Engineer: The target is the fucose dissimilation pathway protein FucU from Rhizobium: MALKNIPGILCPDLLWILSAMGHGDEIAIVDKNFSACRVSKKTVSGKLVSMNAASATDAIEAILAVMPLDHFVEQPLMHMEDPDQAGILLPVHADVELLCSTAEKRRIRSKPIERFAYYPMAESCFAVVQAGEIRPYGNFILKKGVV

The starting minibinder is: SNLTKKELKEKAEEAEEVFKLYIEEYENGKITANEVVLLLAAIKKIAPGLGALQKKLIKEFKKIDKEYRKKRKKSKKKQ

Computed backbone of the complex, before any changes:
Amino acid sequence: MALKNIPGILCPDLLWILSAMGHGDEIAIVDKNFSACRVSKKTVSGKLVSMNAASATDAIEAILAVMPLDHFVEQPLMHMEDPDQAGILLPVHADVELLCSTAEKRRIRSKPIERFAYYPMAESCFAVVQAGEIRPYGNFILKKGVV
Amino acid sequence: SNLTKKELKEKAEEAEEVFKLYIEEYENGKITANEVVLLLAAIKKIAPGLGALQKKLIKEFKKIDKEYRKKRKKSKKKQ
């Protein structure tokens, strides 16, 4: 895509989504096995963007290049918890946590969401992005901030 | 993920600053040693080419963790 200062993996639909989101709107970034088609139909936009060649960190890094995280909540980053490892930060979660912290230049601590509570929260998001993330529980929500 | 020399330097500086924040939280008991280890493991994944930085910070954390464990051991015995 021929735009200056925009990561090339941000397709037109995703750029529209990120631009159309207001302060406090949320976007779900989910793994390869997530029921993204079903969940996305219930979201505000009804849109699903597939980024099959991108890991969760690749997708989120590109999004964070153009979308700020919210400063009015403690945890603008959230992740799906493994029900068999409650309270445990998985490697996929820590990768995204570091990515968000470096992008925001402040400590972003990801909030765990119980596995089955994740689905209604994702349904309340503006849109769903499905990455090619193969690691289980690599499912996230980002809350848009202000510039 | 083809980073220029400048971009790689910027990412290294950002990772070092965030590492300091993680260490502060570790020393204040807000996060565990395992969580710091996951941070260290993430550095090279997020920015290929930061392997040397990753190794440096692993050595630094091992030293900090060893000193922290010594302090906990002494405090336990005084209780």
């Amino acid at each position: 895509m021929a735009l200056k200062n925009i990561p090339g993996i941000l397709c037109p639909d995703l750029l529209w989504i990120l631009s159309a989101m207001g302060h406090g709107d949320e976007i779900a970034i989910v793994d390869k096995n997530f029921s993204a088609c079903r969940v996305s139909k219930k979201t505000v936009s009804g849109k699903l963007v597939s980024m099959n060649a991108a890991s969760a960190t690749d997708a989120i890094e590109a999004i964070l290049a153009v979308m700020p995280l919210d400063h009015f909540v403690e945890q603008p980053l959230m992740h799906m918890e493994d029900p068999d490892q409650a309270g445990i930060l998985l490697p996929v979660h820590a990768d995204v946590e570091l990515l968000c912290s470096t992008a925001e230049k402040r400590r972003i601590r990801s909030k765990p969401i119980e596995r089955f509570a994740y689905y209604p929260m994702a349904e309340s998001c503006f849109a769903v992005v499905q990455a090619g993330e193969i690691r289980p529980y690599g499912n996230f929500i980002l809350k848009k901030g202000v510039v | 993920s083809n980073l220029t020399k400048k971009e790689l330097k910027e990412k290294a500086e950002e990772a070092e600053e965030v590492f300091k924040l993680y260490i502060e939280e570790y020393e204040n008991g807000k996060i565990t040693a395992n969580e710091v280890v996951l941070l260290l493991a993430a550095i090279k994944k997020i920015a290929p080419g930061l392997g040397a930085l990753q190794k440096k910070l692993i050595k630094e954390f091992k030293k900090i963790d060893k000193e922290y464990r010594k302090k906990r051991k002494k405090s336990k015995k005084k209780q």

Analyst: All structures and binding outcomes here are computed predictions, not measurements.

Engineer: Were the binder to carry E14Q, how would it fare against the starting template?

Analyst: Likely on par, so the template stays. E14, in the binder's first helix, rests against target T102 and forms a salt bridge with target K105. Glutamine keeps the T102 contact but gives up the charge pair, which suggests that this bridge contributes little.

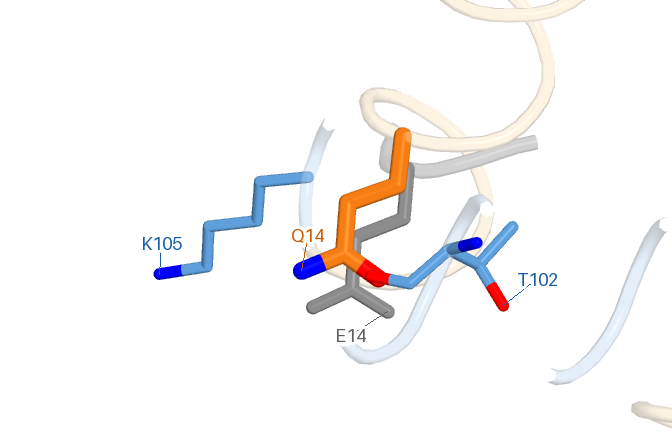
Close-up of E14Q, with the old side chain in gray, the new one in orange, and target T102 and K105 in blue. These views use one predicted model apiece and draw its polar contacts as dashes; the text counts only contacts that most of the models share.

Engineer: What does E14A do to the strength of the complex?

Analyst: It is predicted to strengthen it, and this mutant becomes the template. Alanine also keeps contact with target T102 and loses the bridge to target K105. Since glutamine drops the charge without any gain, the benefit may come from having a shorter side chain here.

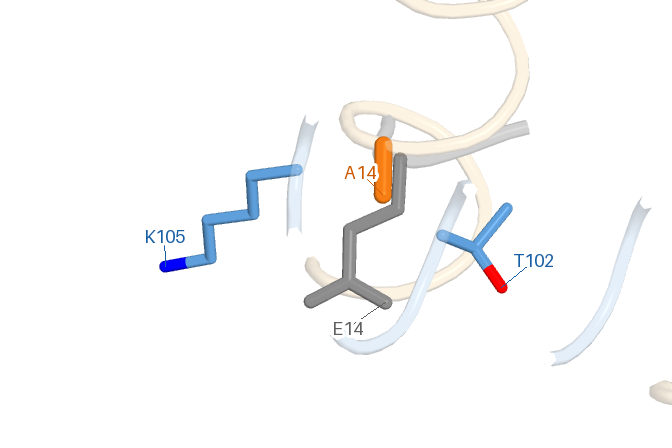
Close-up of E14A with target T102 and K105.

Engineer: If A15I were adopted, would it be worth keeping?

Analyst: Yes, predicted binding improves, making E14A/A15I the template. A15 in the first helix only grazes target T102, whereas the larger, branched isoleucine packs against it. That added nonpolar contact plausibly outweighs two losses elsewhere, as binder L38 parts from target A94 and binder L39 from target L89.

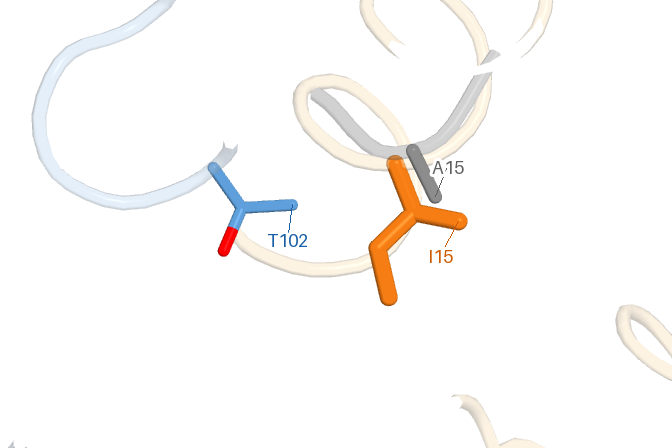
Close-up of A15I with target T102.

Engineer: Could E13K weaken the interaction?

Analyst: Unlikely; modelled binding stays similar, and the template keeps E13. Neither glutamate nor lysine makes a lasting contact with the target from this first-helix position, which probably explains why even a charge reversal is tolerated.

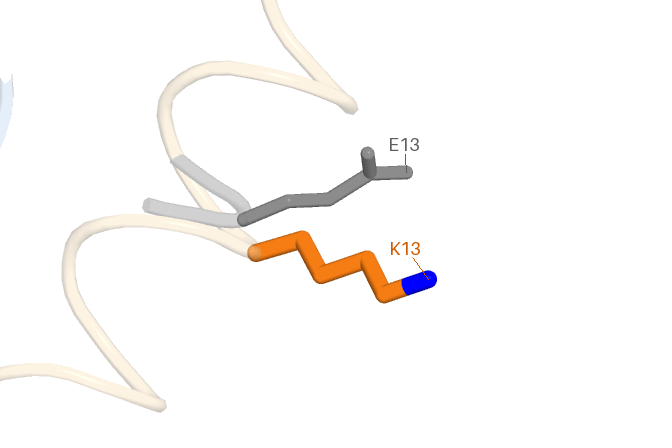
Close-up of E13K, with no target residue near enough to be drawn.

Engineer: Would you expect L21Y to destabilise the complex?

Analyst: No, predicted stability is about the same, and L21 stays. This first-helix leucine lies against target loop residues R106 and R107, while tyrosine contacts only R107. Binder I15 and V18 also lose their packing with target T102, though binder L39 regains target L89. The larger ring seems to redistribute contacts without a net benefit.

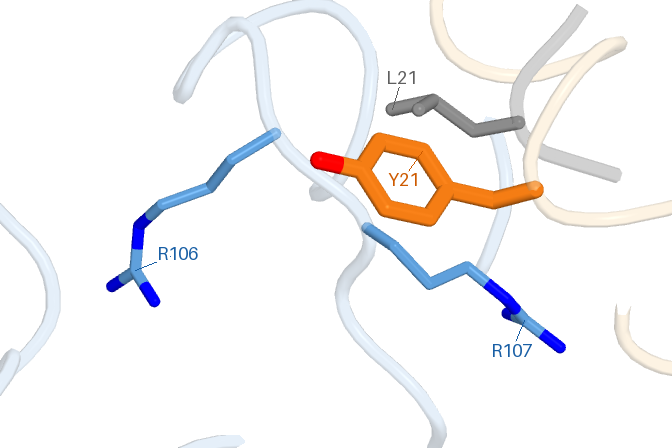
Close-up of L21Y with target R106 and R107.

Engineer: How would a binder carrying L38Q compare with the template?

Analyst: It is predicted to bind worse, so the mutation is dropped. L38, in the second helix, sits against target P91. Glutamine trades that for a hydrogen bond to the backbone of target L89. A proline ring is a good partner for a nonpolar side chain, and the new bond probably fails to repay the lost packing and the cost of taking water away from an amide.

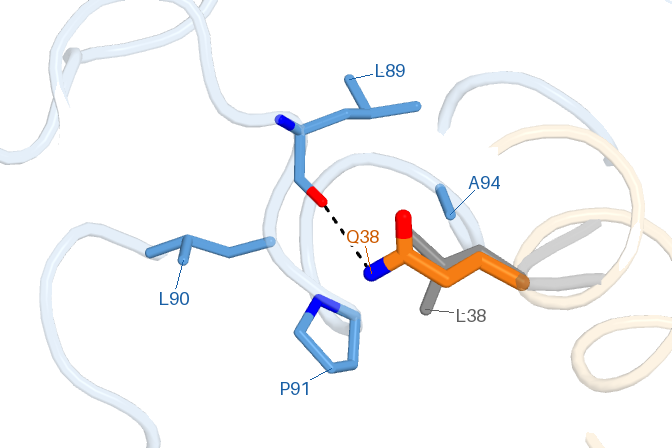
Close-up of L38Q with target L89, L90, P91 and A94.

Engineer: What does I46H do to the strength of the complex?

Analyst: It weakens it in the prediction, and I46 stays. Both side chains reach from the second helix to target L98 and L99, so the contact partners alone don't explain the decline. A likely reason is that histidine's flat, polar ring suits two leucines less well than an aliphatic side chain does.

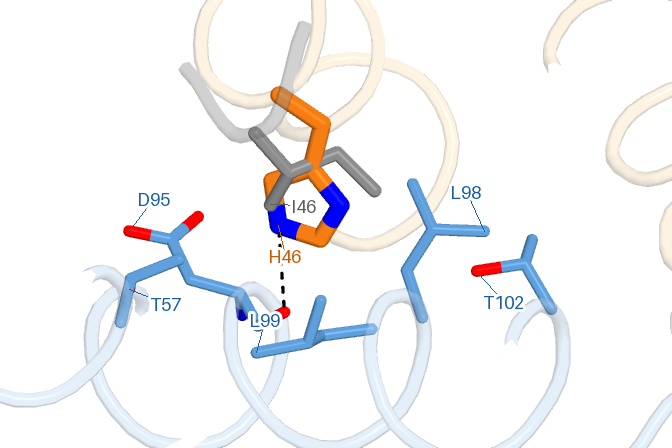
Close-up of I46H with target T57, D95, L98, L99 and T102.

Engineer: Would A14N be worth keeping for binding?

Analyst: Not especially; computed binding barely changes, and the template keeps A14. In this template the alanine only brushes target T102, while asparagine leans on target K105. Alanine is thus not uniquely suitable, and the result fits a possible preference for side chains shorter than glutamate or glutamine.

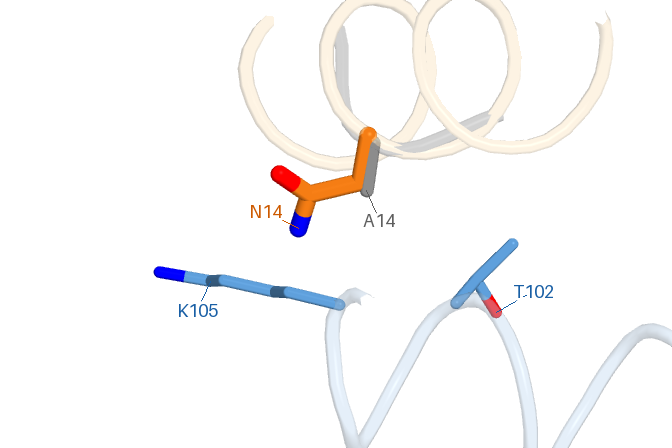
Close-up of A14N with target T102 and K105.

Engineer: Could E25W weaken the interaction with the target?

Analyst: Yes, it is predicted to weaken it greatly, so E25 stays. This first-helix glutamate both packs against target R107 and forms a salt bridge with it. Tryptophan touches target R107 and R109 but cannot pair with their charge, and binder Y22 loses its own contact with R107. Losing the bridge and disturbing that neighbour together probably account for the large drop.

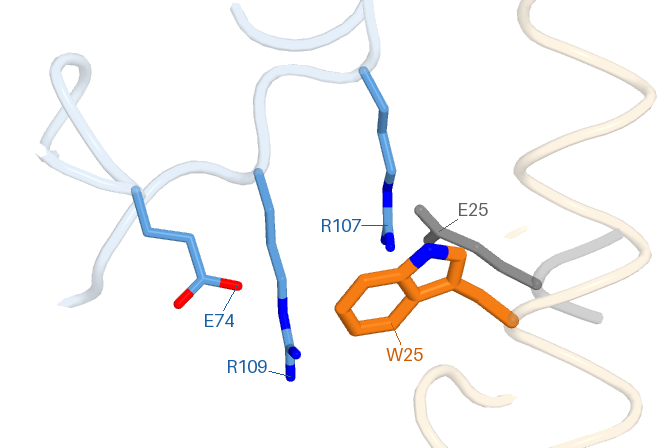
Close-up of E25W with target E74, R107 and R109.

Engineer: Would you expect L39A to destabilise the complex?

Analyst: No, the complex is predicted to be stabilised, and the template becomes E14A/A15I/L39A. L39 in the second helix presses on target A94, whereas alanine only skims target A94 and L98. Binder L38 recovers its contact with A94, while binder K45 loses its salt bridge to target D95. Removing bulk may let the helix settle more comfortably against the target.

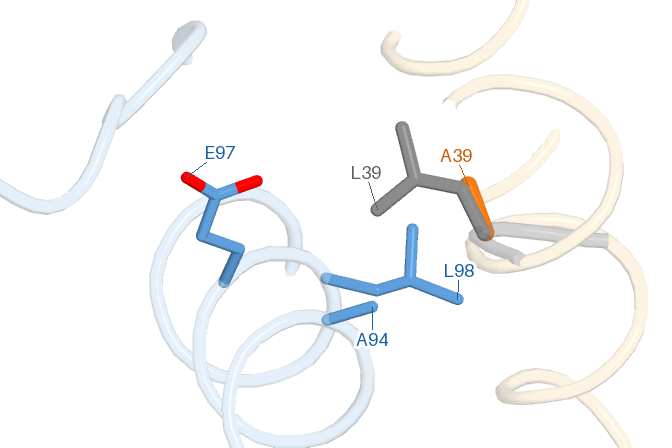
Close-up of L39A with target A94, E97 and L98.

Engineer: Were the binder to carry I43P, how would it fare?

Analyst: Worse than the template, by prediction, so I43 stays. Isoleucine hardly reaches target L98, and proline actually packs against it. The bridge from binder K45 to target D95 returns, but binder L38 loses target A94. Proline lacks the backbone amide hydrogen that a helix relies on, so strain in the second helix is a plausible cause.

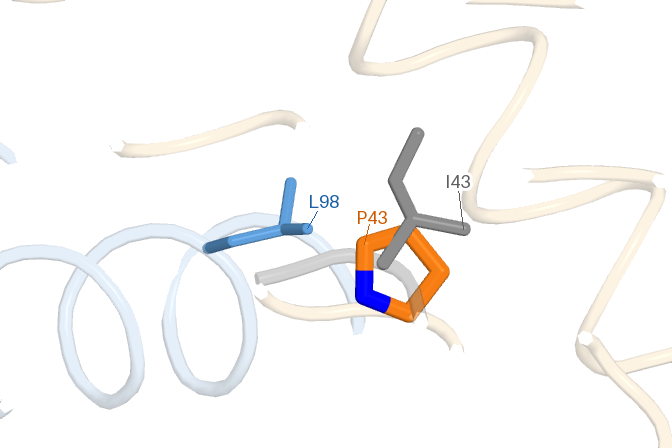
Close-up of I43P with target L98.

Engineer: What does V18A do to the strength of the complex?

Analyst: Nothing notable is predicted, and the template is unchanged. V18 in the first helix contacts target S101. Alanine contacts both target S101 and T102, and binder Y22 gains a hydrogen bond to the backbone of target L98. These additions may make up for the smaller nonpolar surface.

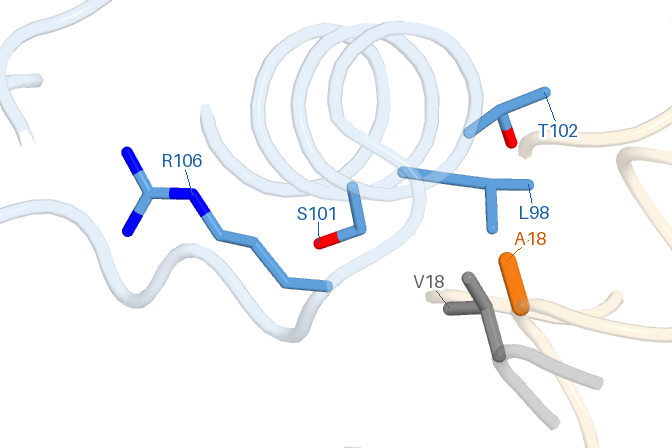
Close-up of V18A with target L98, S101, T102 and R106.

Engineer: If E35D were adopted, would it help binding?

Analyst: Not especially; expected binding hardly moves, so E35 stays. Both acidic residues make only glancing contact with target L89 from the second helix. Shortening the side chain keeps the charge and appears to give up nothing important.

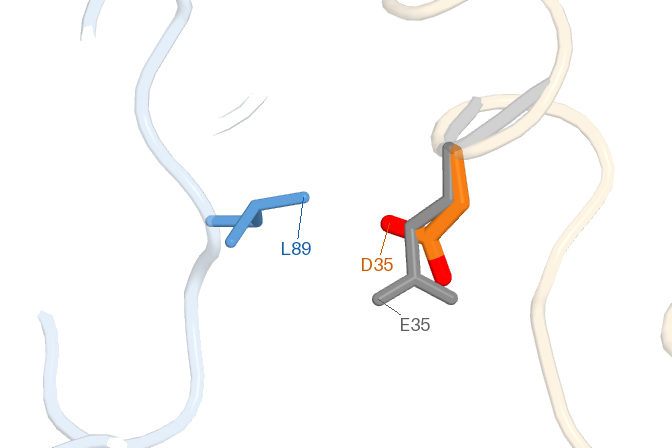
Close-up of E35D with target L89.

Engineer: Could V18L weaken the interaction?

Analyst: Unlikely; it is predicted to stay similar, and V18 remains. Leucine keeps valine's contact with target S101 and extends to target T102, R106 and R107. Binder S1 and Y22 gain hydrogen bonds to target E61 and R107 respectively, and binder K11 meets target T102, while binder L21 loses target R106. The contacts don't explain why this brings no gain, but position 18 appears to accept nonpolar side chains of several sizes.

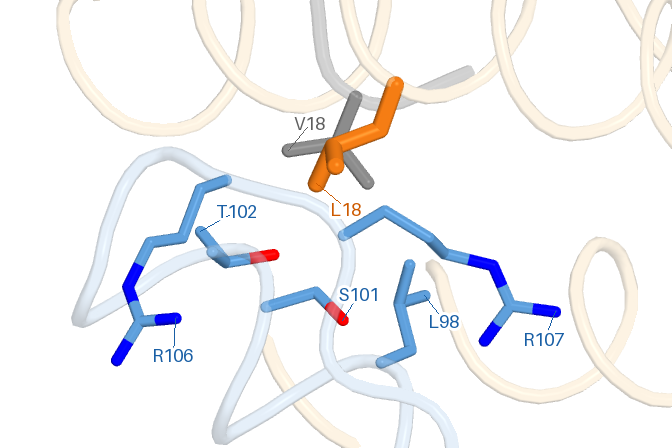
Close-up of V18L with target L98, S101, T102, R106 and R107.

Engineer: Would you expect K11R to destabilise the complex?

Analyst: No, modelled stability is much the same, and the template keeps K11. Lysine and arginine each form a salt bridge from the first helix to target E61, so either positive side chain seems to serve.

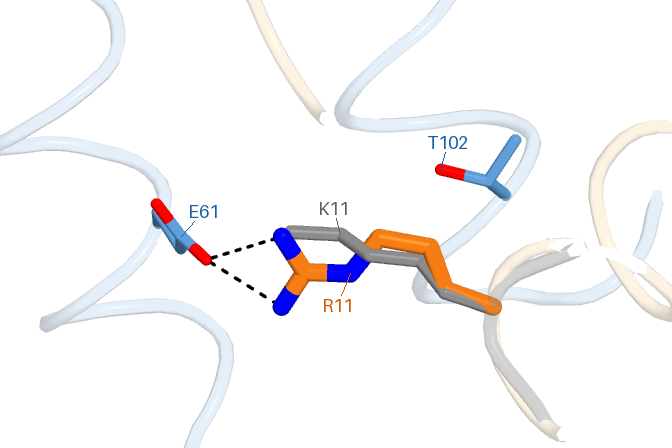
Close-up of K11R with target E61 and T102.

Engineer: How would the G29A mutant fare relative to the template?

Analyst: It is expected to be on par, so G29 stays. The position lies in a binder loop, and neither residue holds a contact with the target. The loop apparently has room for the extra methyl group.

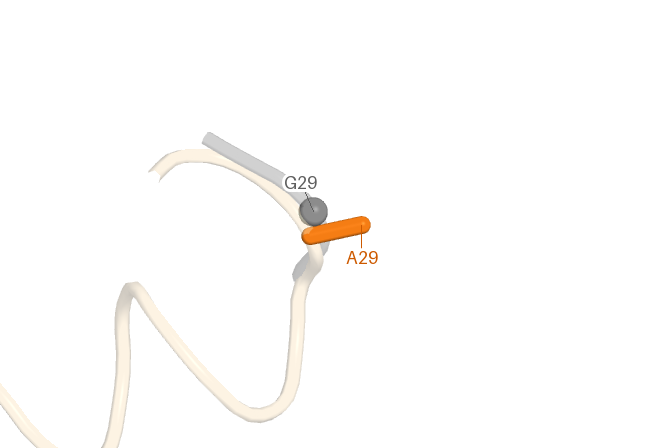
Close-up of G29A, with no target residue near enough to be drawn.

Engineer: What does E35I do to the strength of the complex?

Analyst: Nothing notable in the prediction, and the mutation is not carried forward. Isoleucine packs against target L89, which glutamate only grazes. Although that is a better chemical match for a leucine, this loop contact seems to matter little, since glutamate, aspartate and isoleucine all fare alike.

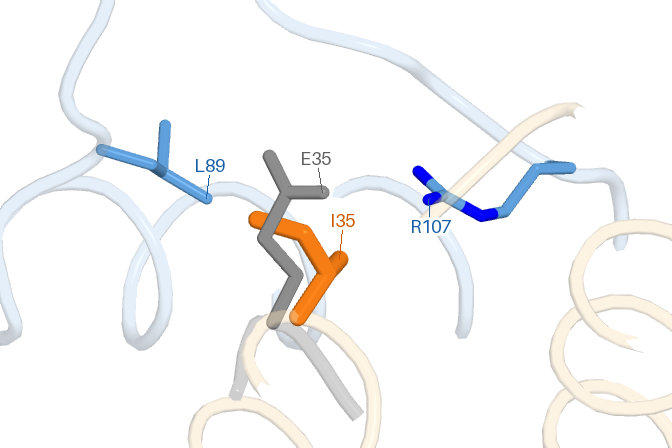
Close-up of E35I with target L89 and R107.

Engineer: Which design ranks best overall?

Analyst: The E14A/A15I/L39A mutant, which is predicted to bind far better than the start and has a confidently modelled interface. Its sequence is: SNLTKKELKEKAEAIEEVFKLYIEEYENGKITANEVVLALAAIKKIAPGLGALQKKLIKEFKKIDKEYRKKRKKSKKKQ

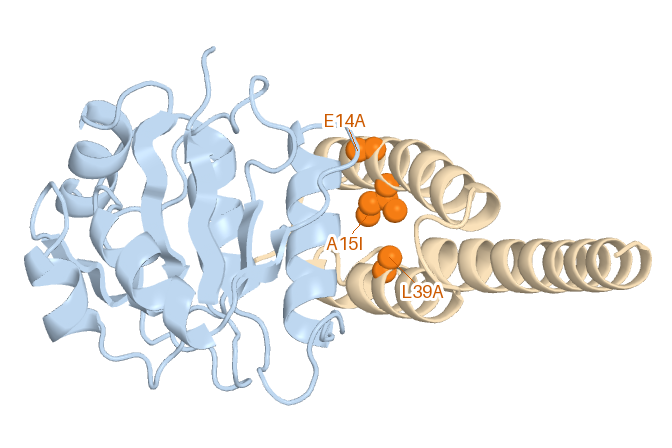
The whole final complex, with the target in pale blue, the binder in pale orange, and the side chains changed by E14A/A15I/L39A as orange spheres.

Engineer: What does this target want from a binder?

Analyst: The predictions favor nonpolar packing along the target's helical stretch from P91 to T102, together with an acidic partner for target R107. On the binder's first helix, that means glutamate at 25, with L21 and Y22 also lying against that arginine, isoleucine at 15 against target T102, and a short side chain at 14. Binder position 18 accepts alanine, valine or leucine, and position 11 pairs with target E61 as either lysine or arginine.

On the second helix, they favor aliphatic side chains at 38, against target P91 and A94, and at 46, against target L98 and L99, with alanine preferred over leucine at 39. Binder A42 and K45 also contact target D95, though no mutant tests them.

They disfavor polar replacements such as glutamine at 38 or histidine at 46, proline within the helix at 43, and above all tryptophan in place of E25. The changes at binder positions 13, 29 and 35 make little predicted difference, and extra contacts alone are no reliable sign of a better design.